Nanobody mutations against a Clostridium helix-turn-helix protein

The target is the helix-turn-helix conjugative transposon-like domain-containing protein from Clostridium.

Target sequence: MLKSAKQELQRVVELAKKGDEKAKENIMLRFKPFVKLYVQAVSPVTRHENDLIKVGMLAVLNAIQSYDINKNNFVEYVEGLIKNSFKHAMEK

Starting nanobody, numbered sequentially rather than by an antibody scheme: QVQLQESGGGLVQAGGSLRLSCAASGNTSGINLNGWYRQAPGKEREFVAGIAGSRTNYADSVKGRFTISRDNAKNTVYLQMNSLKPEDTAVYYCAAYSGDEVRLYWGQGTQVTVSS

In silico complex, binder last:
């Protein structure tokens, strides 16, 4: 079950790395609920929610390009980048 | 697959307290982010509280009155609600994000009614 879903996600990531726009959109849509919930869980100011969501979604796009399948699984990698992007953004 | 079951809702007088629970079952090992939301009649669902690891956050309207916590051994998230006001009347929903599935799960909701 979980292995099948991970294999499917990895295939979509490979397409996205090659420039497939539908694959990029698929990945962005999969992670948007996480980004939104994480912003709400860690942000002290709700009026900046949309800006922080944009920061997190840019981190997803960056993760697609920088992901190395030999080092980490994609989900752990992208979640780490999202969390780090919020740390940086909230320091301002 | 994850199933979420809220409990602990009910009728309480203003100034009172309730503790909501959200028990997760099924394939729960990947849950790394939890939250509580509420929806009052005629209003949109709004964020109440969230927990990610040791970090917690609250909507301004509940800060100082509500506390979110998580018992990892029981796969259960709690919302302690103190100093309740009629404005807290809503259906409360728990949410859980599974990183393993890249999927957000919702409970069915529990009614909280605060009478004056």
């Amino acid at each position: 079950m979980l292995k099948s879903a991970k294999q499917e996600l990895q295939r979509v990531v490979e397409l996205a790395k090659k420039g497939d726009e539908k694959a990029k959109e698929n990945i962005m849509l999969r992670f948007k609920p996480f980004v939104k919930l994480y912003v709400q869980a860690v942000s002290p100011v709700t009026r900046h929610e949309n800006d922080l969501i944009k920061v997190g979604m840019l981190a997803v796009l960056n993760a697609i390009q920088s992901y190395d399948i030999n080092k980490n699984n994609f989900v752990e990698y992208v979640e780490g980048l999202i969390k780090n992007s919020f740390k940086h953004a909230m320091e301002k | 697959q994850v199933q979420l079951q809220e409990s602990g809702g009910g009728l309480v007088q203003a100034g009172g307290s309730l503790r909501l629970s959200c028990a997760a079952s099924g394939n729960t090992s990947g849950i790394n982010l939890n939250g509580w939301y509420r929806q009052a009649p005629g209003k949109e669902r709004e964020f109440v509280a969230g927990i990610a690891g040791s970090r917690t956050n609250y909507a301004d309207s509940v800060k100082g009155r509500f506390t979110i916590s998580r018992d990892n051994a029981k796969n259960t998230v709690y919302l302690q609600m103190n100093s309740l006001k009629p404005e807290d009347t809503a259906v409360y929903y728990c949410a859980a994000y599974s990183g393993d599935e890249v999927r957000l799960y919702w409970g069915q909701g529990t009614q909280v009614t605060v009478s004056s």

Every structure and outcome here comes from computed prediction and scoring of the interface, and none has been confirmed by experiment.

1. What does L33I in the binder's CDR1 do? It is predicted to be deleterious, so the starting nanobody remains the parent sequence. Leu33 packs against target Phe34, Leu37 and Tyr38, whereas the mutant cannot be placed reliably on the target. The two side chains are isomers, which suggests that this hydrophobic patch is sensitive to shape.

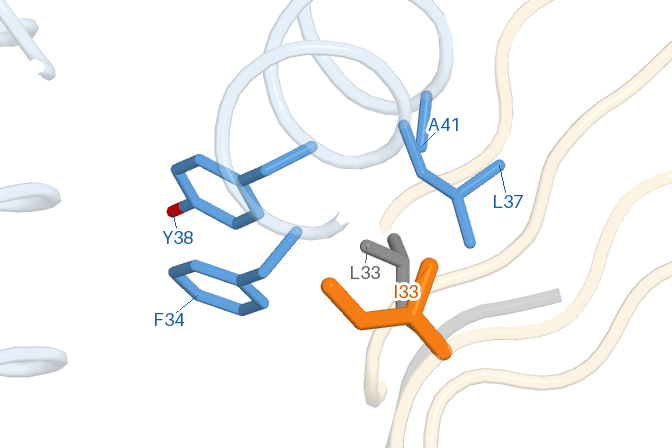
L33I beside target Phe34, Leu37, Tyr38 and Ala41, with the old side chain gray, the new one orange and target residues blue. Only one of the repeated predictions is pictured each time, with dashes for its possible hydrogen bonds; some don't hold up in repeat predictions, and the text doesn't count them.

2. How does G50T/Y97L, spanning CDR2 and CDR3, fare? Predicted affinity is lower, no dependable complex emerges, and both mutations are dropped. Binder Gly50 grazes target Ala41, while binder Tyr97 rests on target Phe34 and hydrogen-bonds to target Glu79. Threonine may crowd the first site and leucine cannot make that bond, but their effects cannot be separated.

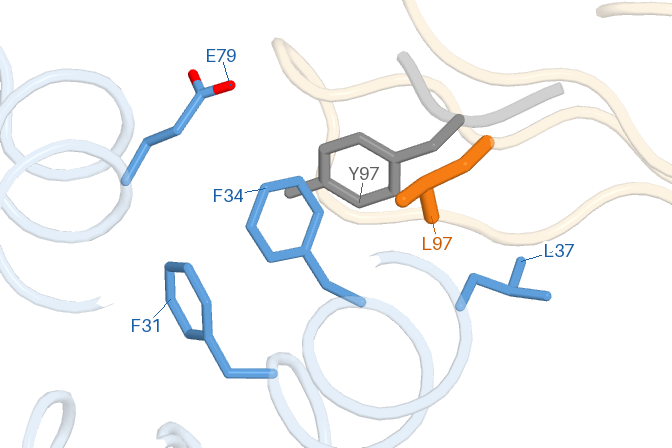
Y97L with target Phe31, Phe34, Leu37 and Glu79.

3. What follows from removing a CDR3 charge with D100N? The mutation is predicted to be neutral and is not kept. Neither aspartate nor asparagine holds a steady contact with the target in this parent sequence.

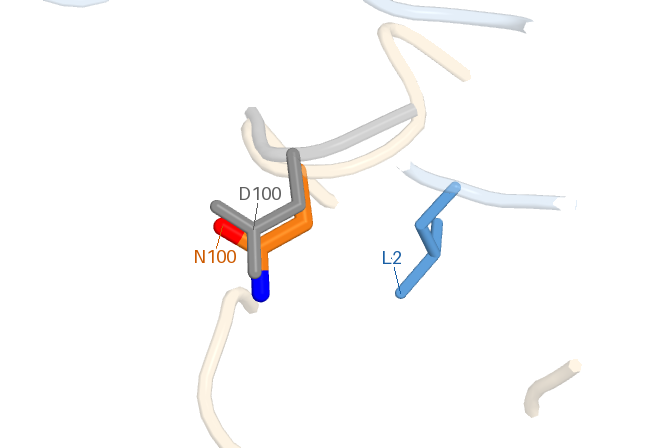
D100N with target Leu2.

4. How does R55Y in CDR2 compare with the parent sequence? The two are about level by the score, and binder Arg55 stays. Both residues lie against target Val42, so an aromatic ring apparently serves as well as the aliphatic stem of arginine.

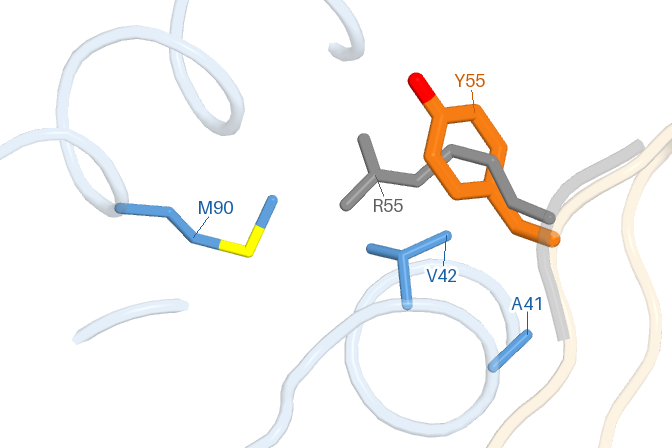
R55Y with target Ala41, Val42 and Met90.

5. What happens when G50F adds a ring to CDR2? The design is inferior by the score and is set aside. Binder Gly50 lightly touches target Ala41 even without a side chain, so there is probably little room for phenylalanine. The mutant yields no trustworthy binding geometry to confirm this.

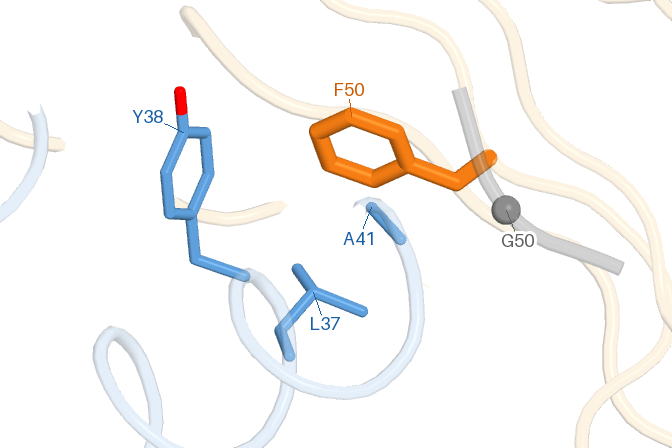
G50F with target Leu37, Tyr38 and Ala41.

6. What is the effect of N57Y/L104P, in CDR2 and CDR3? The pair is predicted to be deleterious, leaves the binder's placement uncertain, and is discarded. Binder Asn57 hydrogen-bonds to the backbone of target Gln40 and Ser43, and meets target Ala41 through packing and a main-chain hydrogen bond. Binder Leu104 covers target Pro33. Tyrosine may not reproduce the small amide's bonds, and proline may distort CDR3; either could account for the loss.

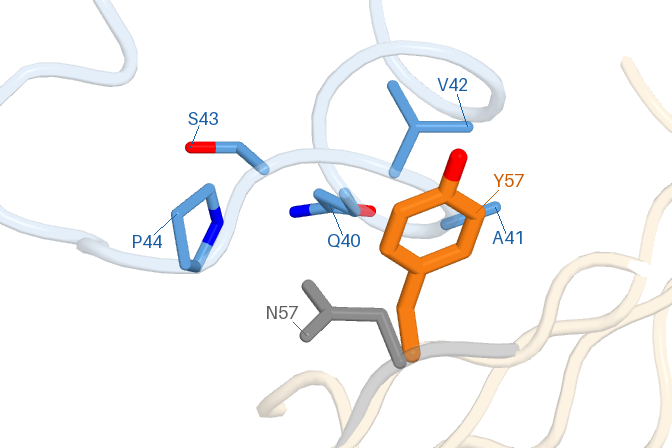
N57Y laid onto the parent's pose, with target Gln40, Ala41, Val42, Ser43 and Pro44.

7. How does the binder respond to Y97V/G99D in CDR3? Its predicted affinity is lower, with no reliable complex, so the parent sequence stands. Valine lacks the ring that meets target Phe34 and the hydroxyl that bonds to target Glu79. Binder Gly99 only brushes target Val75 and Glu79. This design alone cannot assign the loss to either mutation.

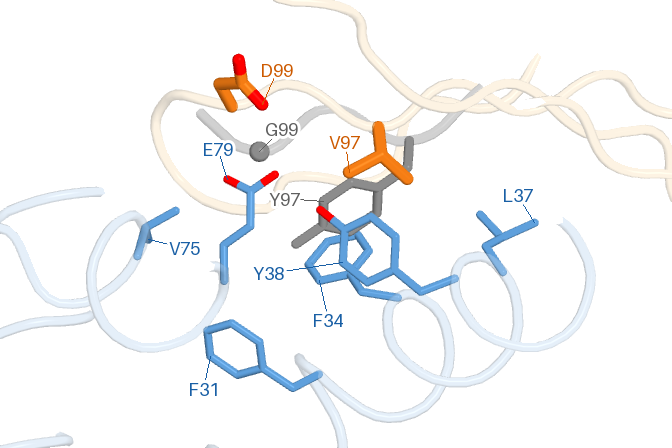
Y97V/G99D with target Phe31, Phe34, Leu37, Tyr38, Val75 and Glu79.

8. What does G30S in CDR1 do? Predicted affinity is essentially unchanged, and the glycine stays. Neither residue engages the target consistently, so the added hydroxyl presumably has no partner there.

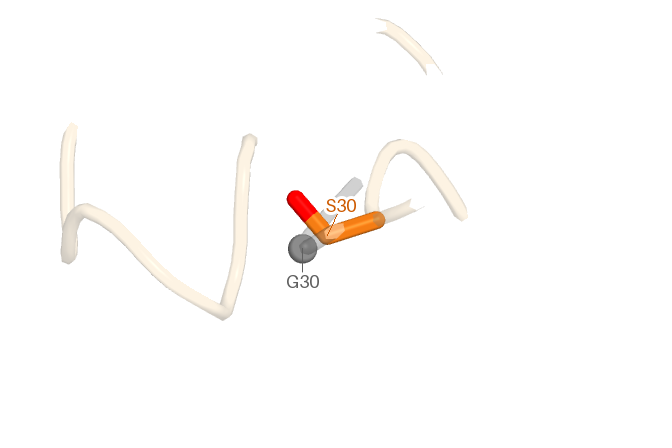
G30S, with no target residue near enough to draw.

9. How does L33T in CDR1 fare? It is superior by the score and becomes the parent sequence. Binder Thr33 keeps the packing against target Leu37 and Tyr38 but gives up target Phe34, while binder Tyr97 gains packing against target Glu79. Threonine is β-branched like isoleucine, so branching alone cannot explain design 1. Smaller size or greater polarity may let the neighboring residues settle more favorably.

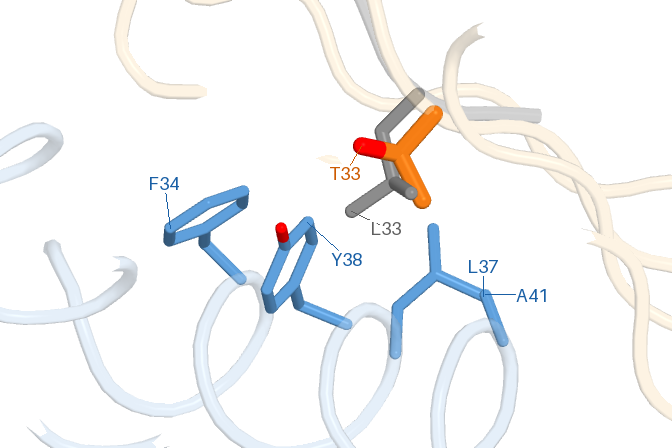
L33T with target Phe34, Leu37, Tyr38 and Ala41.

10. What comes of G35R at the end of CDR1? Predicted affinity is much lower, and the mutation is rejected. Binder Gly35 just reaches target Leu37, and the arginine variant has no well-defined position on the target. A long, charged side chain probably finds neither room nor a suitable partner by that leucine.

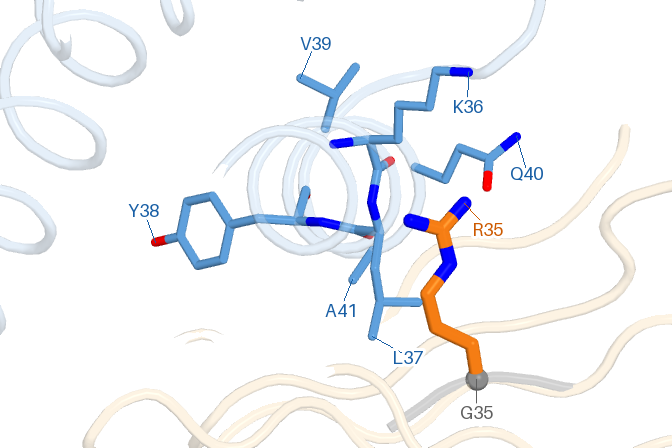
G35R laid onto the parent's pose, with target Lys36 through Ala41.

11. What happens when Y97W changes the ring in CDR3? The mutation is predicted to be strongly beneficial and joins the parent sequence. Binder Trp97 still packs against target Phe34 and hydrogen-bonds to target Glu79, and it trades packing on that glutamate for packing on target Phe31. The indole plausibly suits this site by combining a broader aromatic face with an NH donor. Nearby, binder Asp100 gains a salt bridge to target Lys6, and binder Val102 exchanges target Val75 for Leu9.

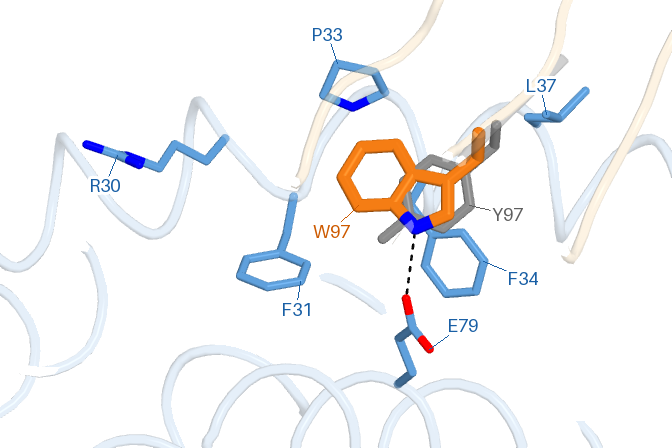
Y97W with target Arg30, Phe31, Pro33, Phe34, Leu37 and Glu79.

12. How does D100T in CDR3 affect this parent sequence? It is predicted to be neutral, and binder Asp100 is retained. Threonine loses the salt bridge to target Lys6 and only skims target Ala5. The bridge therefore seems to contribute little, as is common when water competes for charged groups.

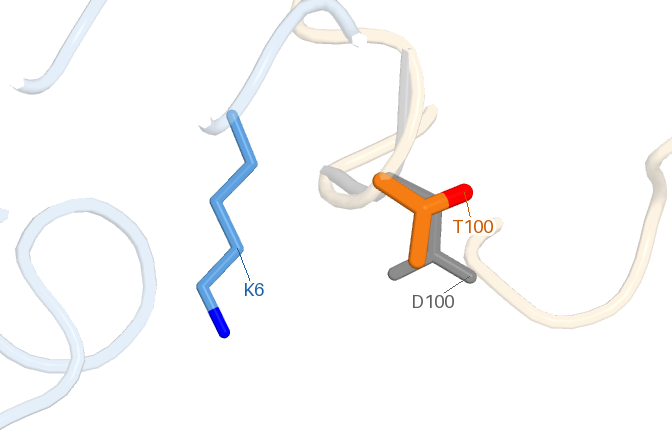
D100T with target Lys6.

13. What does T56I/D100E, in CDR2 and CDR3, do? The design roughly ties with the parent sequence by the score and is not adopted. Binder position 56 has only marginal contact with target Ala41 either way. Binder Glu100 keeps the salt bridge to target Lys6 and adds packing against it, while binder Val102 regains target Val75. Extra contacts need not raise predicted affinity.

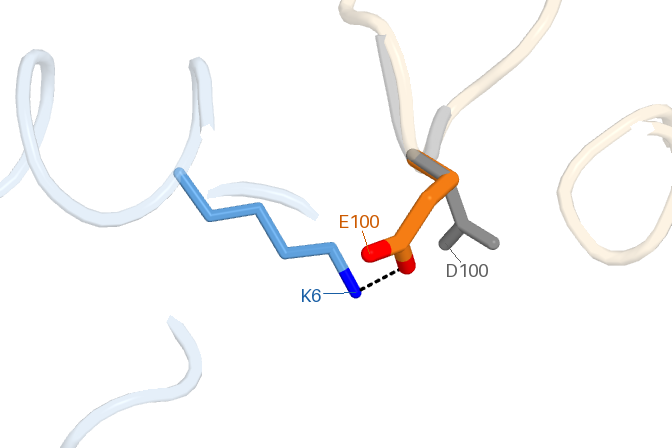
D100E with target Lys6.

14. How does N34Y/G99D, in CDR1 and CDR3, fare? Predicted affinity is higher, and both mutations are carried forward. Binder position 34 grazes target Leu37 before and after. Binder Gly99 brushes target Lys6, Val75 and Glu79, whereas Asp99 puts a negative charge near that glutamate. Binder Asn32 loses its hydrogen bond to target Glu79, and binder Val102 leaves target Leu9 for Ala5 and Val75. With like charges approaching and a bond lost, the contacts do not readily explain the gain.

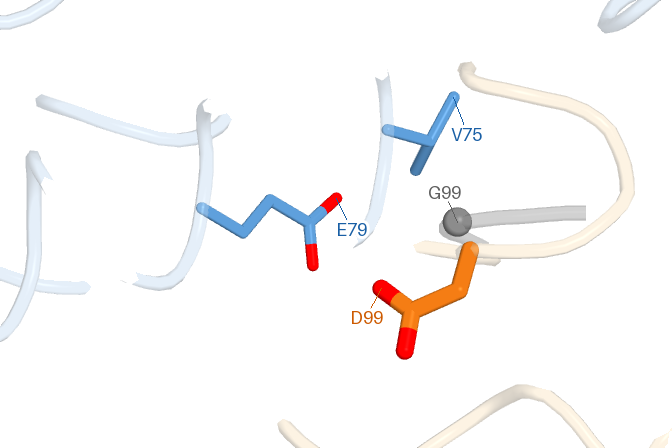
G99D with target Val75 and Glu79.

15. What is the effect of W97F in CDR3? The design is far inferior by the score, so tryptophan stays. Binder Phe97 still meets target Phe34, but loses the packing on target Phe31 and has no donor for target Glu79. Binder Val102 also loses target Ala5. Aromatic character alone appears insufficient.

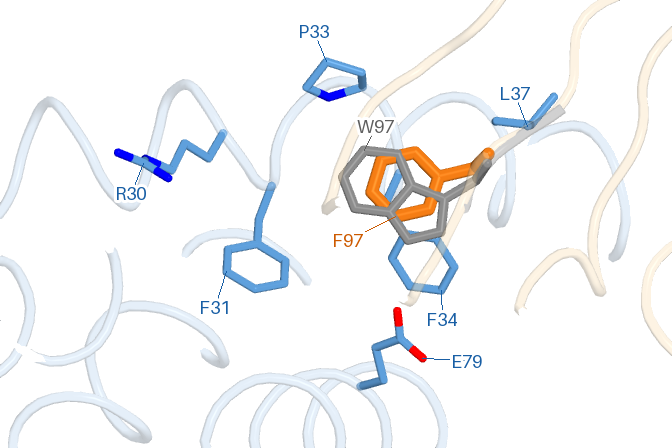
W97F with target Arg30, Phe31, Pro33, Phe34, Leu37 and Glu79.

16. What follows from L104G in CDR3? It is predicted to be severely deleterious and is dropped. Binder Leu104 sits against target Pro33, and without it no convincing complex forms in the model. Glycine removes that hydrophobic contact and may also loosen the loop.

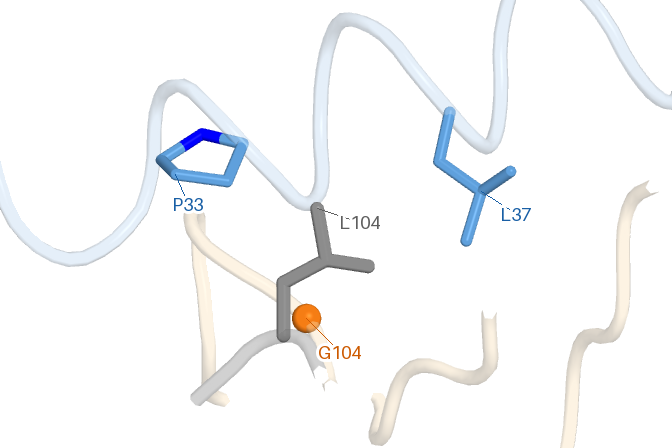
L104G laid onto the parent's pose, with target Pro33 and Leu37.

17. How does G50R in CDR2 compare with the parent sequence? It is markedly inferior by the score, cannot be placed with confidence, and is discarded. Together with G50F, this suggests that the binder approaches target Ala41 too closely to accept a large side chain here, whether charged or nonpolar.

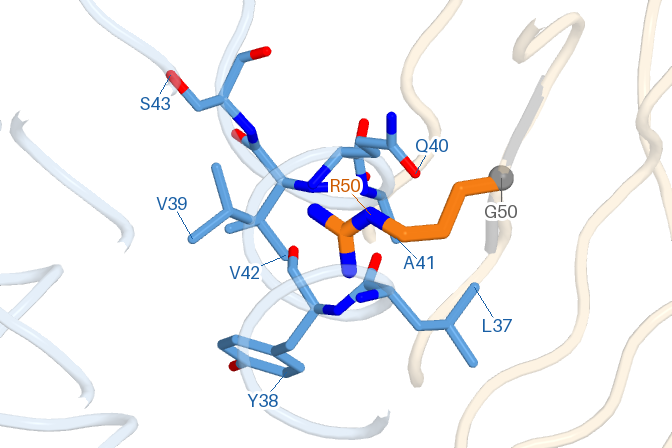
G50R laid onto the parent's pose, with target Leu37 through Ser43.

18. What does the CDR1 reversion Y34N do? Predicted affinity is about the same, and binder Tyr34 stays. Either residue makes only glancing contact with target Leu37. Because this variant retains binder Asp99, it points to G99D as the likely source of the gain in design 14, though the mechanism remains unclear.

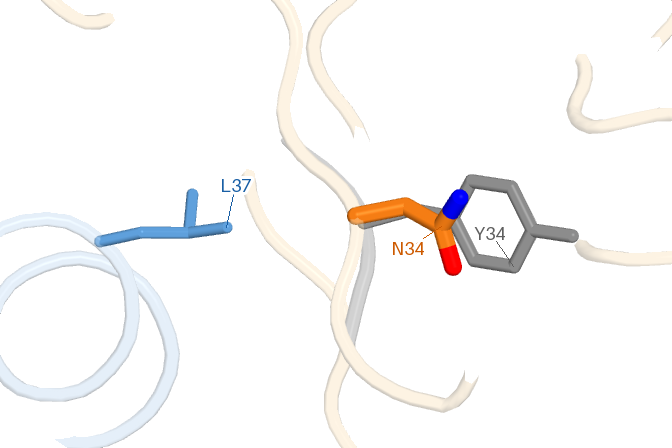
Y34N with target Leu37.

19. What happens with W97I in CDR3? Predicted affinity is far lower, no reliable binding geometry appears, and the parent sequence is retained. Isoleucine is hydrophobic but offers neither a flat face for target Phe31 and Phe34 nor a donor for target Glu79, which probably accounts for the loss.

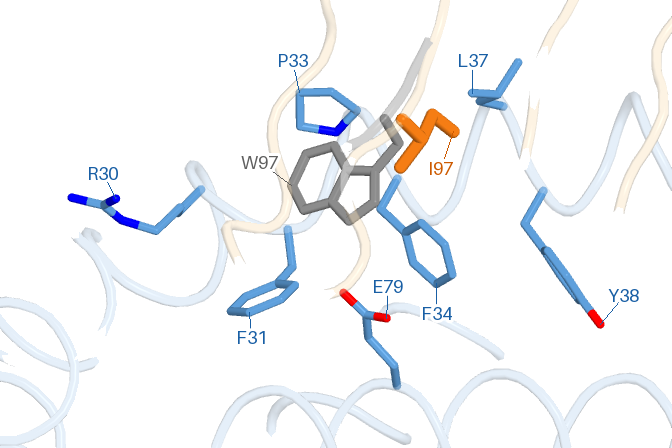
W97I laid onto the parent's pose, with target residues including Phe31, Phe34 and Glu79.

The best design overall is L33T/N34Y/Y97W/G99D, from design 14. It is far superior to the starting nanobody by the score, and its interface is predicted with confidence.

Final sequence: QVQLQESGGGLVQAGGSLRLSCAASGNTSGINTYGWYRQAPGKEREFVAGIAGSRTNYADSVKGRFTISRDNAKNTVYLQMNSLKPEDTAVYYCAAWSDDEVRLYWGQGTQVTVSS

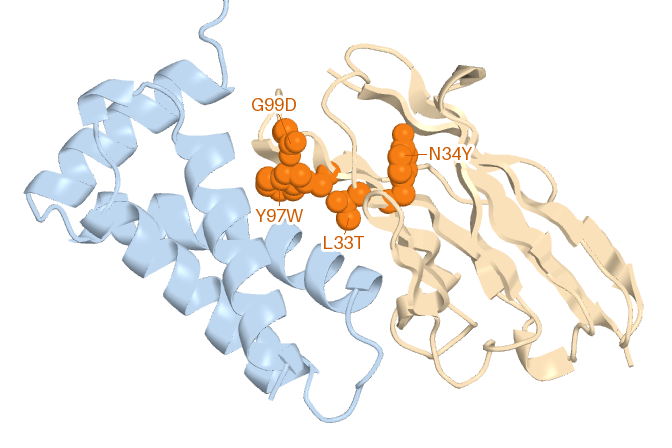
The final complex, with the target pale blue, the binder pale orange and the side chains that differ from the start as orange spheres.

Above all, the predictions favor tryptophan at binder position 97, where one side chain spans target Phe31 and Phe34 and donates a hydrogen bond to target Glu79. They also favor leucine at binder position 104 against target Pro33, and threonine over leucine or isoleucine at binder position 33 beside target Leu37. Aspartate at binder position 99 appears helpful in this background despite the nearby like charge.

The remaining modelled contacts are less well tested. Binder Tyr37 and Phe47 in the framework meet target Gln40, binder Ala52 meets target Tyr38, and binder Asn57 bonds to the target backbone. Binder Val102 packs among target Ala5, Arg30, Phe31 and Val75, while either arginine or tyrosine at binder position 55 can cover target Val42.

Binder positions 30, 34, 56 and 100 tolerate the substitutions tried, even at the cost of a salt bridge. The predictions disfavor bulky replacements for binder Gly35 and Gly50, removal of the side chain of binder Leu104, and residues at binder position 97 that do not combine an aromatic face with a hydrogen-bond donor.